User: What chemical problem does this site on the four helix bundle protein from Polyangium pose?

Model: A binder has to cover a largely nonpolar helical surface, where glycines and alanines leave shallow hollows, while accommodating the charged side chains around it.

User: Here is the target: MAGDAAGVAEQIERKDSDLARQLRRAMHSVALNTAEGAGNVAGHKRQRYQSALGSACEVLACIQVAQAMRYIGGVDARVLERMDHVIATLGRLVYRRTS

And the starting minibinder, of 75 residues: EEEEELEEEEELLKIRFLRAKIAEKLVAKYLKKHENGDGPAAKALLKLVERLREEIKELKRMREELKEKEEEEEE

Predicted starting complex, target first:
Amino acid sequence: MAGDAAGVAEQIERKDSDLARQLRRAMHSVALNTAEGAGNVAGHKRQRYQSALGSACEVLACIQVAQAMRYIGGVDARVLERMDHVIATLGRLVYRRTS
Amino acid sequence: EEEEELEEEEELLKIRFLRAKIAEKLVAKYLKKHENGDGPAAKALLKLVERLREEIKELKRMREELKEKEEEEEE
């Protein structure tokens, strides 16, 4: 069983399929836009990272709703720490100015 | 260096603000969907959205204060 966000989505789906779908869409968007920003795609790197950042925040938002609704008992701290790290990294790529 | 510290603080506030705004929007949406749902669940969502709205208000104030510091440093 995955200790990652995908495992969280499976738990949520048993209670609220719409919320689970939204979480999975956000997870996919993070992966896709991060890969496109990091890959050989020229131009628009910041725009891709900005999209990934928003989606990463949405992942956490979905988890917060699921916790408030008690769809999940608790979330593995490693999942939350990973998302925090992803958000911090993407934020540096999006917001940090070149001095 | 002081300029570098202000830039880092601004970056962190922007991230915190974005997270709070996205969370508030989703929580508010879900609260509306569950107005006829479980009492404890609705209470939890209401408490969360109120906390998020307060955090957004505080973050706006902090960002304004940071901008004032940056303007003073540029004299």
């Amino acid at each position: 069983m995955a200790g990652d966000a995908a495992g969280v989505a499976e738990q949520i789906e048993r209670k609220d399929s719409d919320l689970a779908r939204q979480l999975r869409r956000a997870m996919h968007s993070v992966a896709l836009n991060t890969a496109e920003g990091a890959g050989n795609v020229a131009g628009h790197k910041r725009q891709r990272y900005q999209s990934a950042l928003g989606s990463a925040c949405e992942v956490l938002a979905c988890i917060q709703v699921a916790q408030a609704m008690r769809y999940i008992g608790g979330v593995d701290a490693r999942v939350l720490e990973r998302m925090d790290h992803v958000i911090a990294t993407l934020g540096r790529l999006v917001y940090r100015r070149t001095s | 260096e002081e300029e570098e510290e202000l830039e880092e603080e601004e970056e962190l506030l922007k991230i915190r603000f974005l997270r709070a705004k996205i969370a508030e929007k989703l929580v508010a949406k879900y609260l509306k969907k569950h107005e006829n749902g479980d009492g404890p669940a609705a209470k939890a969502l209401l408490k969360l959205v109120e906390r998020l709205r307060e955090e957004i208000k505080e973050l706006k104030r902090m960002r304004e204060e940071l901008k004032e510091k940056e303007e003073e440093e540029e004299e």

Model: The binder lays its first helix along the site, and its second helix adds contacts at one end. All structures and outcomes here are computed by a prediction model, with nothing measured in a lab.

User: Binder Pro40, in the second helix, has no steady contact with the target. What does Pro40 to Lys do?

Model: It is expected to help, and this mutant becomes the baseline. The lysine only grazes target Arg70, and binder Lys33 loses its salt bridge to target Asp18. These contacts don't explain the gain, though removing a proline may steady the helix.

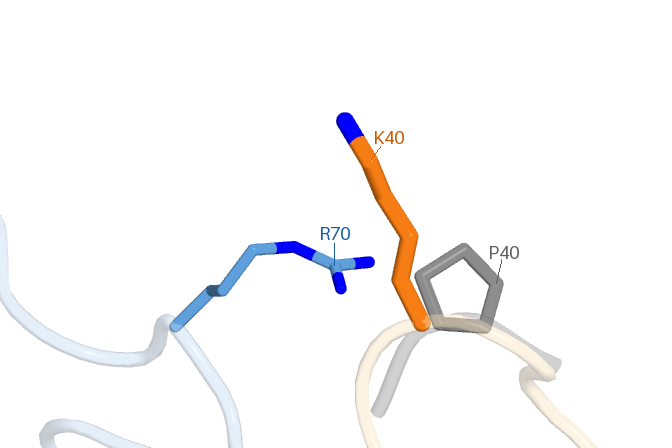
Pro40 to Lys near target Arg70, with the old side chain gray, the new one orange and target residues blue. The close-ups each come from a single predicted structure, whose polar contacts are dashed; only those that persist from model to model count as bonds in the text.

User: In the baseline's first helix, Glu11 rests against target Tyr95. What about Glu11 to Ala?

Model: The mutant scores about level, so the baseline stays. Alanine hardly reaches Tyr95, while binder Glu8 gains a salt bridge to target Arg92. The glutamate seems to contribute little.

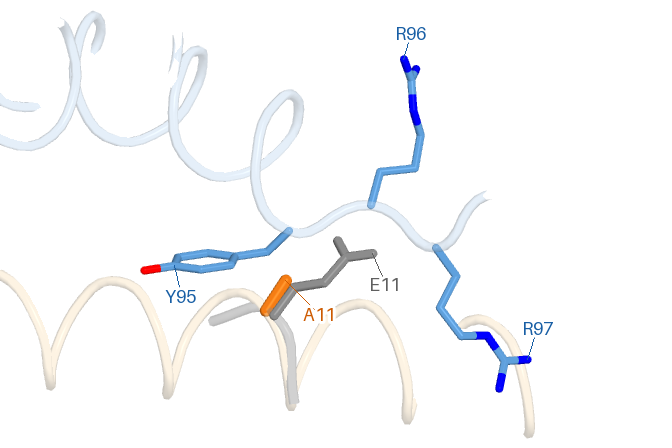
Glu11 to Ala, with target Tyr95, Arg96 and Arg97.

User: Arg19, in the binder's first helix, lies against target Cys57 and Ile87 and forms a salt bridge with Asp84. How does Arg19 to Leu fare?

Model: It is predicted to diminish binding and is dropped. Leucine touches target Cys57 and Leu60 but loses Ile87 and the salt bridge. Binder Tyr30 also switches hydrogen-bond partners. Nonpolar contact probably can't replace the charge pairing.

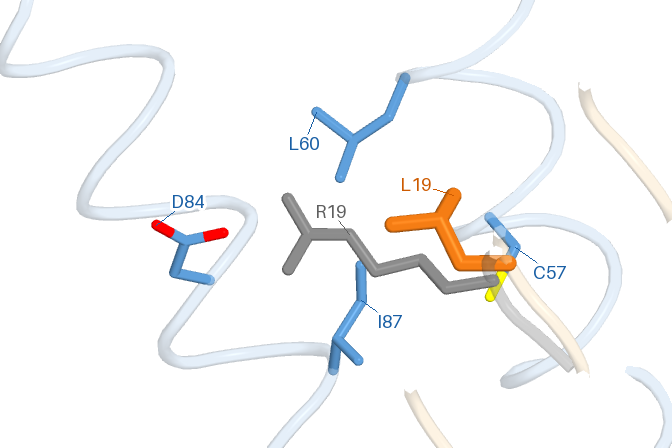
Arg19 to Leu, with target Cys57, Leu60, Asp84 and Ile87.

User: Ala41, in the binder's second helix, sits against target Met69. And Ala41 to Phe?

Model: By the model, this mutant is less likely to bind, so alanine stays. The ring touches target Met69 and Arg70, but binder Ala44 and Leu45 both lose target Ala68. Its bulk may prop the helix away.

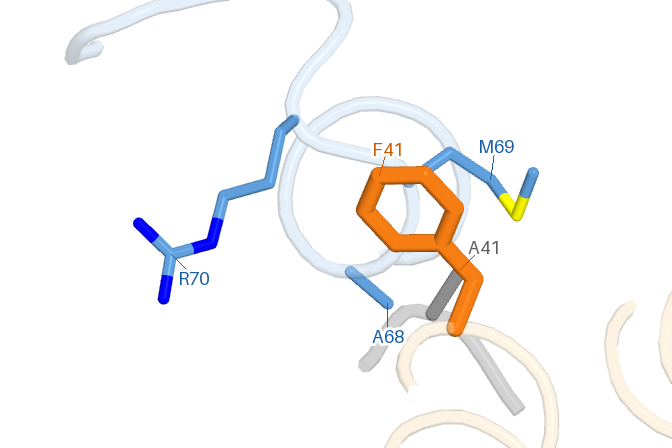
Ala41 to Phe, with target Ala68, Met69 and Arg70.

User: Glu7, early in the binder's first helix, touches target Arg97 and forms a salt bridge with it. What happens with Glu7 to Ala?

Model: No real difference is expected, and the change isn't kept. Alanine still touches Arg97, and binder Glu11 picks up target Arg92. This salt bridge to a loop appears dispensable.

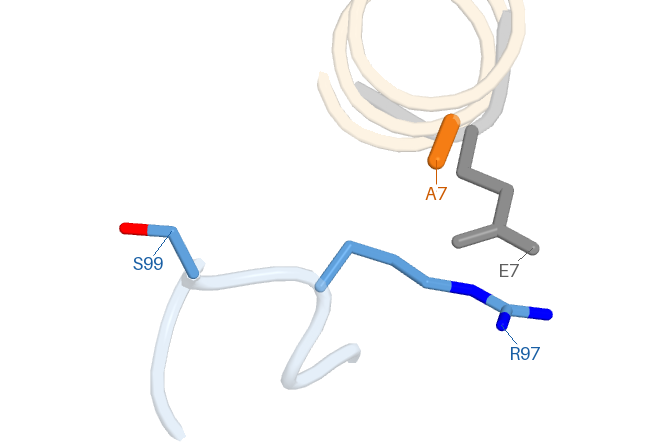
Glu7 to Ala, with target Arg97 and Ser99.

User: Back at binder Arg19, with its contacts to target Cys57, Ile87 and Asp84, what about Arg19 to Lys?

Model: It scores about the same as the baseline, which keeps arginine. Lysine preserves all three contacts, including the salt bridge, suggesting that either long, positive side chain serves.

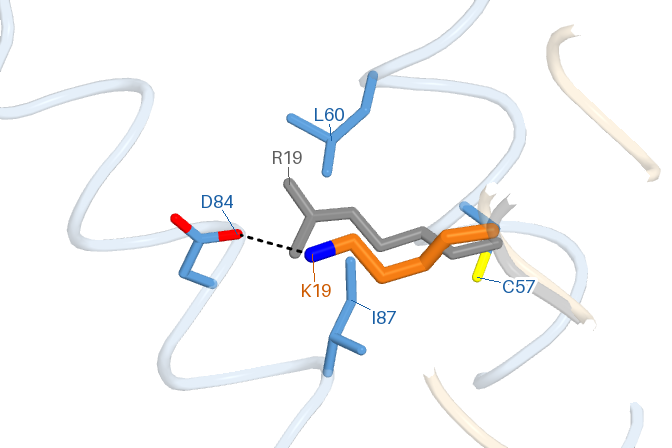
Arg19 to Lys, with target Cys57, Leu60, Asp84 and Ile87.

User: Leu18, in the binder's first helix, nestles against target Leu53 and Cys57. What does Leu18 to His do?

Model: The change is expected to hurt and is discarded. Histidine keeps Leu53 but loses Cys57, and binder Tyr30 comes off target Met69. A flat, polar ring probably suits this nonpolar patch poorly.

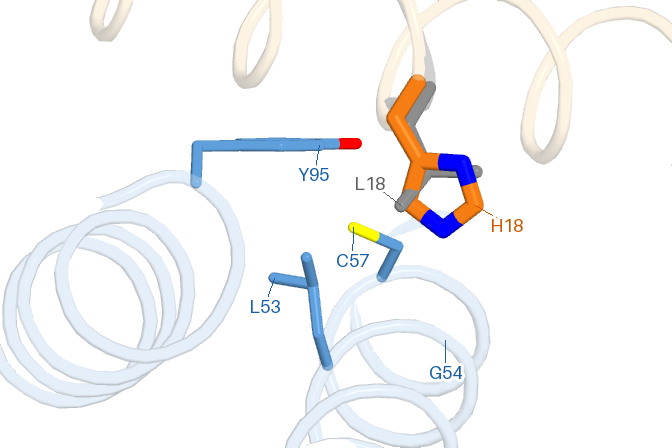
Leu18 to His, with target Leu53, Gly54, Cys57 and Tyr95.

User: One turn earlier, binder Ile15 covers target Gly91 and Tyr95. How about Ile15 to Trp?

Model: This mutant scores below the baseline, so isoleucine stays. Tryptophan keeps both contacts and adds target Ile87 and Ala88, yet binder Leu18 loses target Cys57. The rigid ring may gain its contacts by unseating a neighbour.

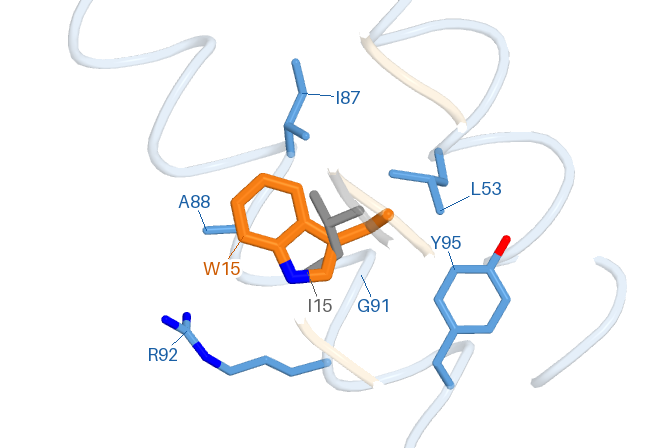
Ile15 to Trp, with target Ile87, Ala88, Gly91 and Tyr95 among the residues drawn.

User: Ala44, in the binder's second helix, meets target Ala68. What comes of Ala44 to Met?

Model: Predicted binding is essentially unchanged, and the baseline stands. Methionine keeps Ala68 and reaches target Arg70. There seems to be room for a flexible chain, but little to gain.

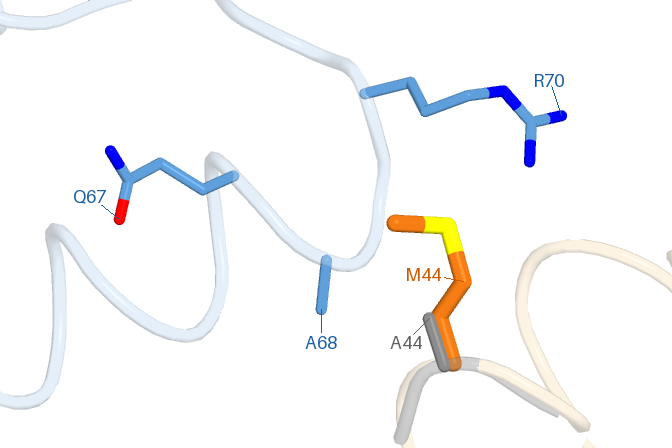
Ala44 to Met, with target Gln67, Ala68 and Arg70.

User: Binder Arg19 spans target Cys57 and Ile87 and pairs with Asp84. What about Arg19 to Val?

Model: It is predicted to diminish binding sharply and is dropped. Valine keeps Cys57 and Ile87 but cannot pair with Asp84, and binder Glu7 and Leu45 lose contacts too. Both uncharged replacements do worse while lysine holds level, which points to the salt bridge. Valine's low helix propensity may add to the cost.

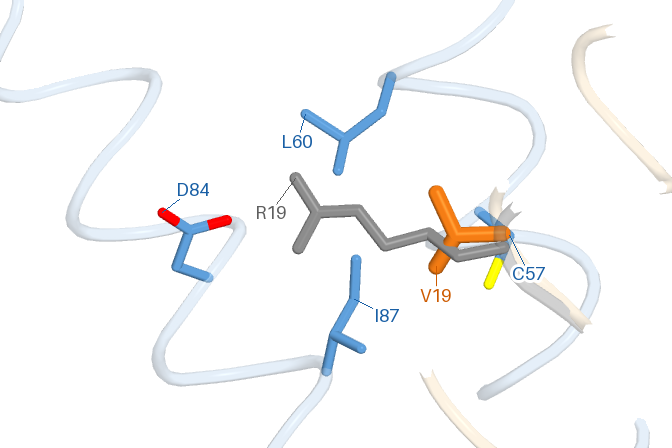
Arg19 to Val, with target Cys57, Leu60, Asp84 and Ile87.

User: Leu45, in the binder's second helix, lies on target Ala68 and Met69. How does Leu45 to Trp fare?

Model: The model makes this mutant far less likely to bind, so leucine stays. Tryptophan touches target Val65 and Met69 but leaves Ala68. Binder Ala44 also loses Ala68, and binder Tyr30 loses Met69. The large ring probably disrupts the fit of both helices here.

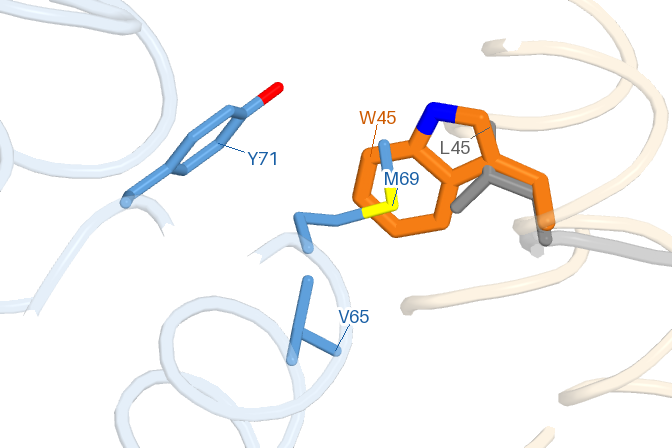
Leu45 to Trp, with the old binder laid onto the new pose and target Val65, Met69 and Tyr71 drawn.

User: Returning to binder Glu11, which rests on target Tyr95, what does Glu11 to Ile do?

Model: It is predicted to boost binding, and this becomes the baseline, with Lys40 carried along. Isoleucine contacts target Arg92, Tyr95 and Arg96. Binder Glu7 gains a hydrogen bond to the backbone of target Arg97, and binder Glu8 a salt bridge to Arg92. Alanine removes the charge and allows that same bridge without benefit, so the likely cause is nonpolar bulk against the tyrosine ring and the arginines' carbon chains.

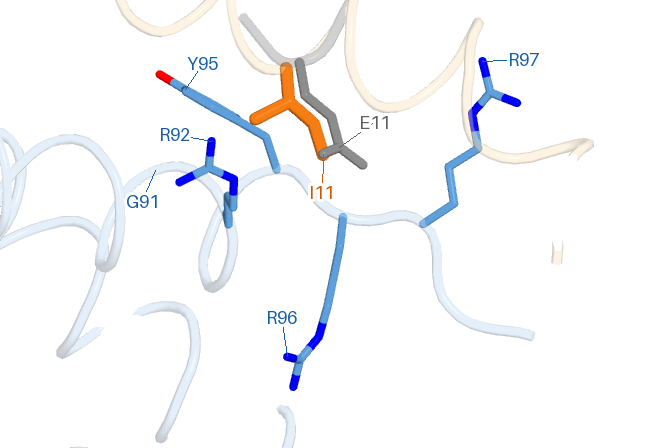
Glu11 to Ile, with target Gly91, Arg92, Tyr95, Arg96 and Arg97.

User: In this baseline, binder Arg19 still meets target Cys57, Ile87 and Asp84. What does Arg19 to Lys do here?

Model: Again it scores about level, and arginine remains. Lysine keeps the same nonpolar contacts and salt bridge, supporting the idea that reach and charge are what count.

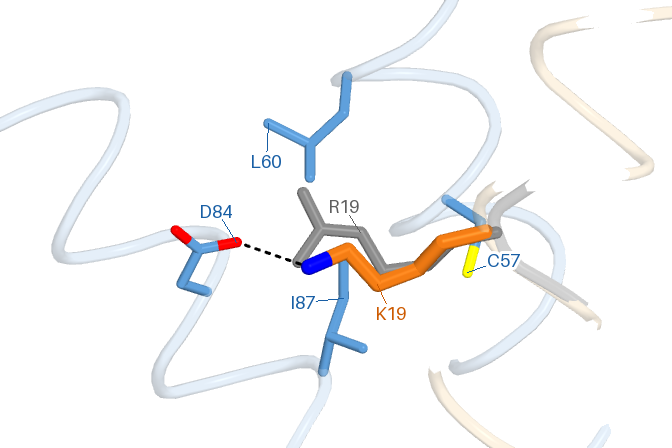
Arg19 to Lys in the Ile11 baseline, with target Cys57, Leu60, Asp84 and Ile87.

User: What about Ala41 to Pro, where the binder's alanine touches target Met69?

Model: That is expected to hurt, and it isn't kept. Proline still touches Met69, but binder Tyr30 loses that residue and binder Leu45 loses target Ala68, despite new polar contacts nearby. Proline may distort the helix. Like phenylalanine, it seems to upset a close fit that alanine allows.

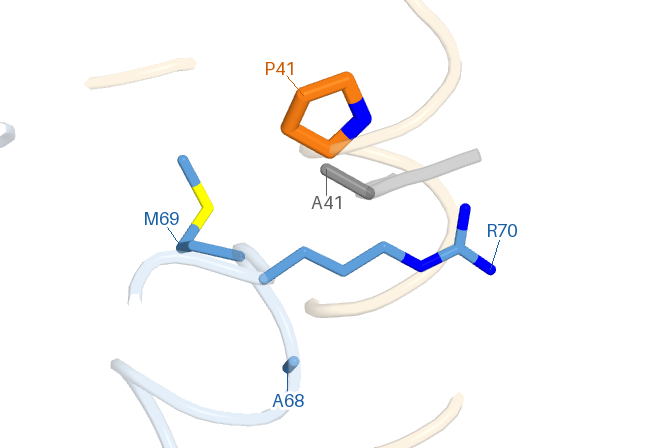
Ala41 to Pro, with target Ala68, Met69 and Arg70.

User: Lys25, in the binder's first helix, makes no lasting target contact. And Lys25 to Arg?

Model: The mutant is about as likely to bind, by the model, so lysine stays. Arginine finds no steady partner either, as might be expected of a like-for-like swap outside the interface.

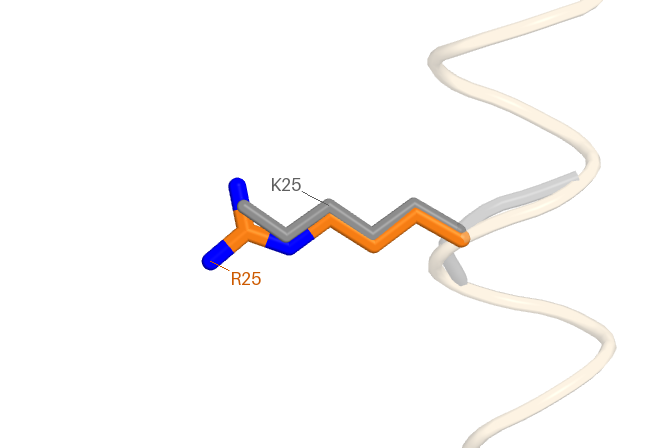
Lys25 to Arg, with no target residue close enough to draw.

User: Binder Ile15 sits over target Gly91 and Tyr95. What happens with Ile15 to Arg?

Model: It is expected neither to help nor to hurt, and the baseline holds. Arginine trades those contacts for target Ile87 and Ala88. Its flexible chain can perhaps settle along the surface in a way that tryptophan's ring cannot.

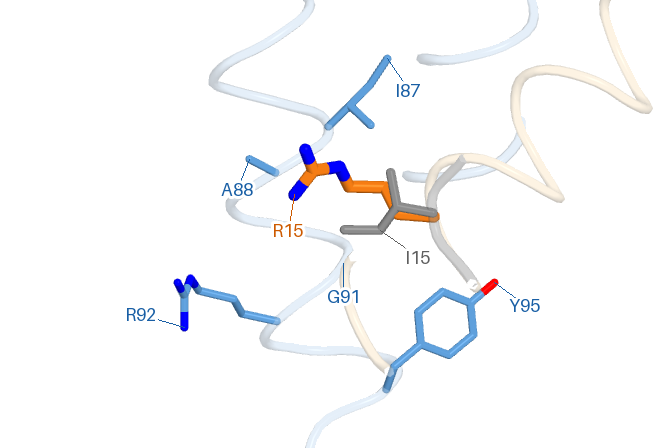
Ile15 to Arg, with target Ile87, Ala88, Gly91, Arg92 and Tyr95.

User: Lys43, in the binder's second helix, has no steady partner on the target. How about Lys43 to Ala?

Model: Predicted binding barely moves, and the change is left out. Alanine makes no steady contact either, so this side chain probably matters little to the interface.

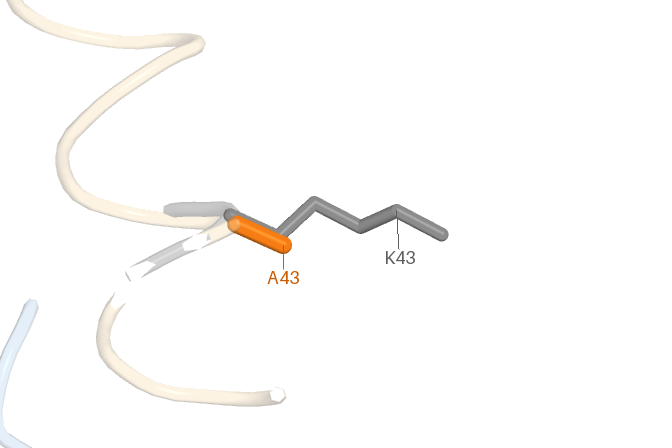
Lys43 to Ala, with no target residue near enough to show.

User: Binder Leu18 contacts target Leu53 and Cys57. What does Leu18 to Val do?

Model: It scores about even with the baseline, which keeps leucine. Valine only brushes target Leu53, Cys57 and Tyr95. Given the histidine result, nonpolar character may matter more here than tight contact.

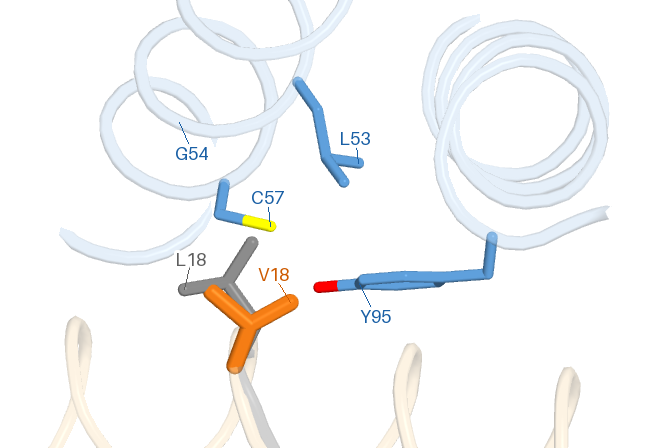
Leu18 to Val, with target Leu53, Gly54, Cys57 and Tyr95.

User: Which design is best overall?

Model: The one carrying Pro40 to Lys and Glu11 to Ile. It scores above the starting design, and its interface is predicted with confidence.

Its sequence is: EEEEELEEEEILLKIRFLRAKIAEKLVAKYLKKHENGDGKAAKALLKLVERLREEIKELKRMREELKEKEEEEEE

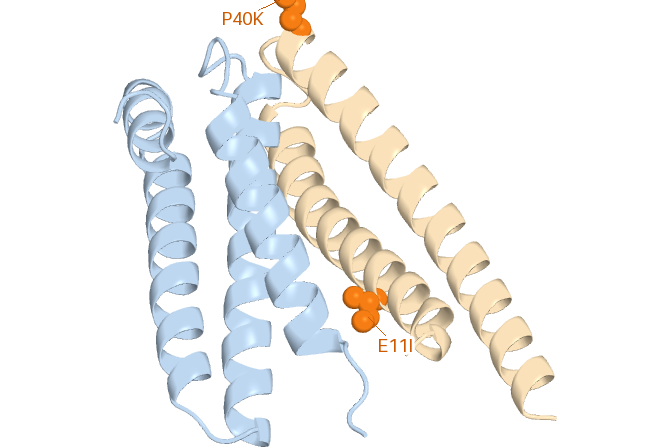
The final complex, with the target pale blue, the binder pale orange and the side chains that differ from the start as orange spheres.

User: So what does this target want from a binder?

Model: Along the binder's first helix, the predictions favor a long, positive side chain at position 19, arginine or lysine, to cross target Cys57 and Ile87 and pair with Asp84. They favor isoleucine at 11, against target Arg92, Tyr95 and Arg96, and leucine or valine at 18, by target Leu53 and Cys57. Position 15 accepts isoleucine or arginine. Binder Ile22, Leu26 and Tyr30 extend the interface from target Gly54 to Met69, though no mutant tests them.

In the second helix, the predictions favor lysine over proline at 40, with alanine at 41 and leucine at 45 for a close fit around target Ala68 and Met69. The changes tried at binder positions 7, 25, 43 and 44 make little predicted difference.

The modelled results argue against uncharged replacements at binder position 19, histidine at 18, proline at 41, and large aromatic rings at 15, 41 or 45, where a ring's new contacts come at its neighbours' expense.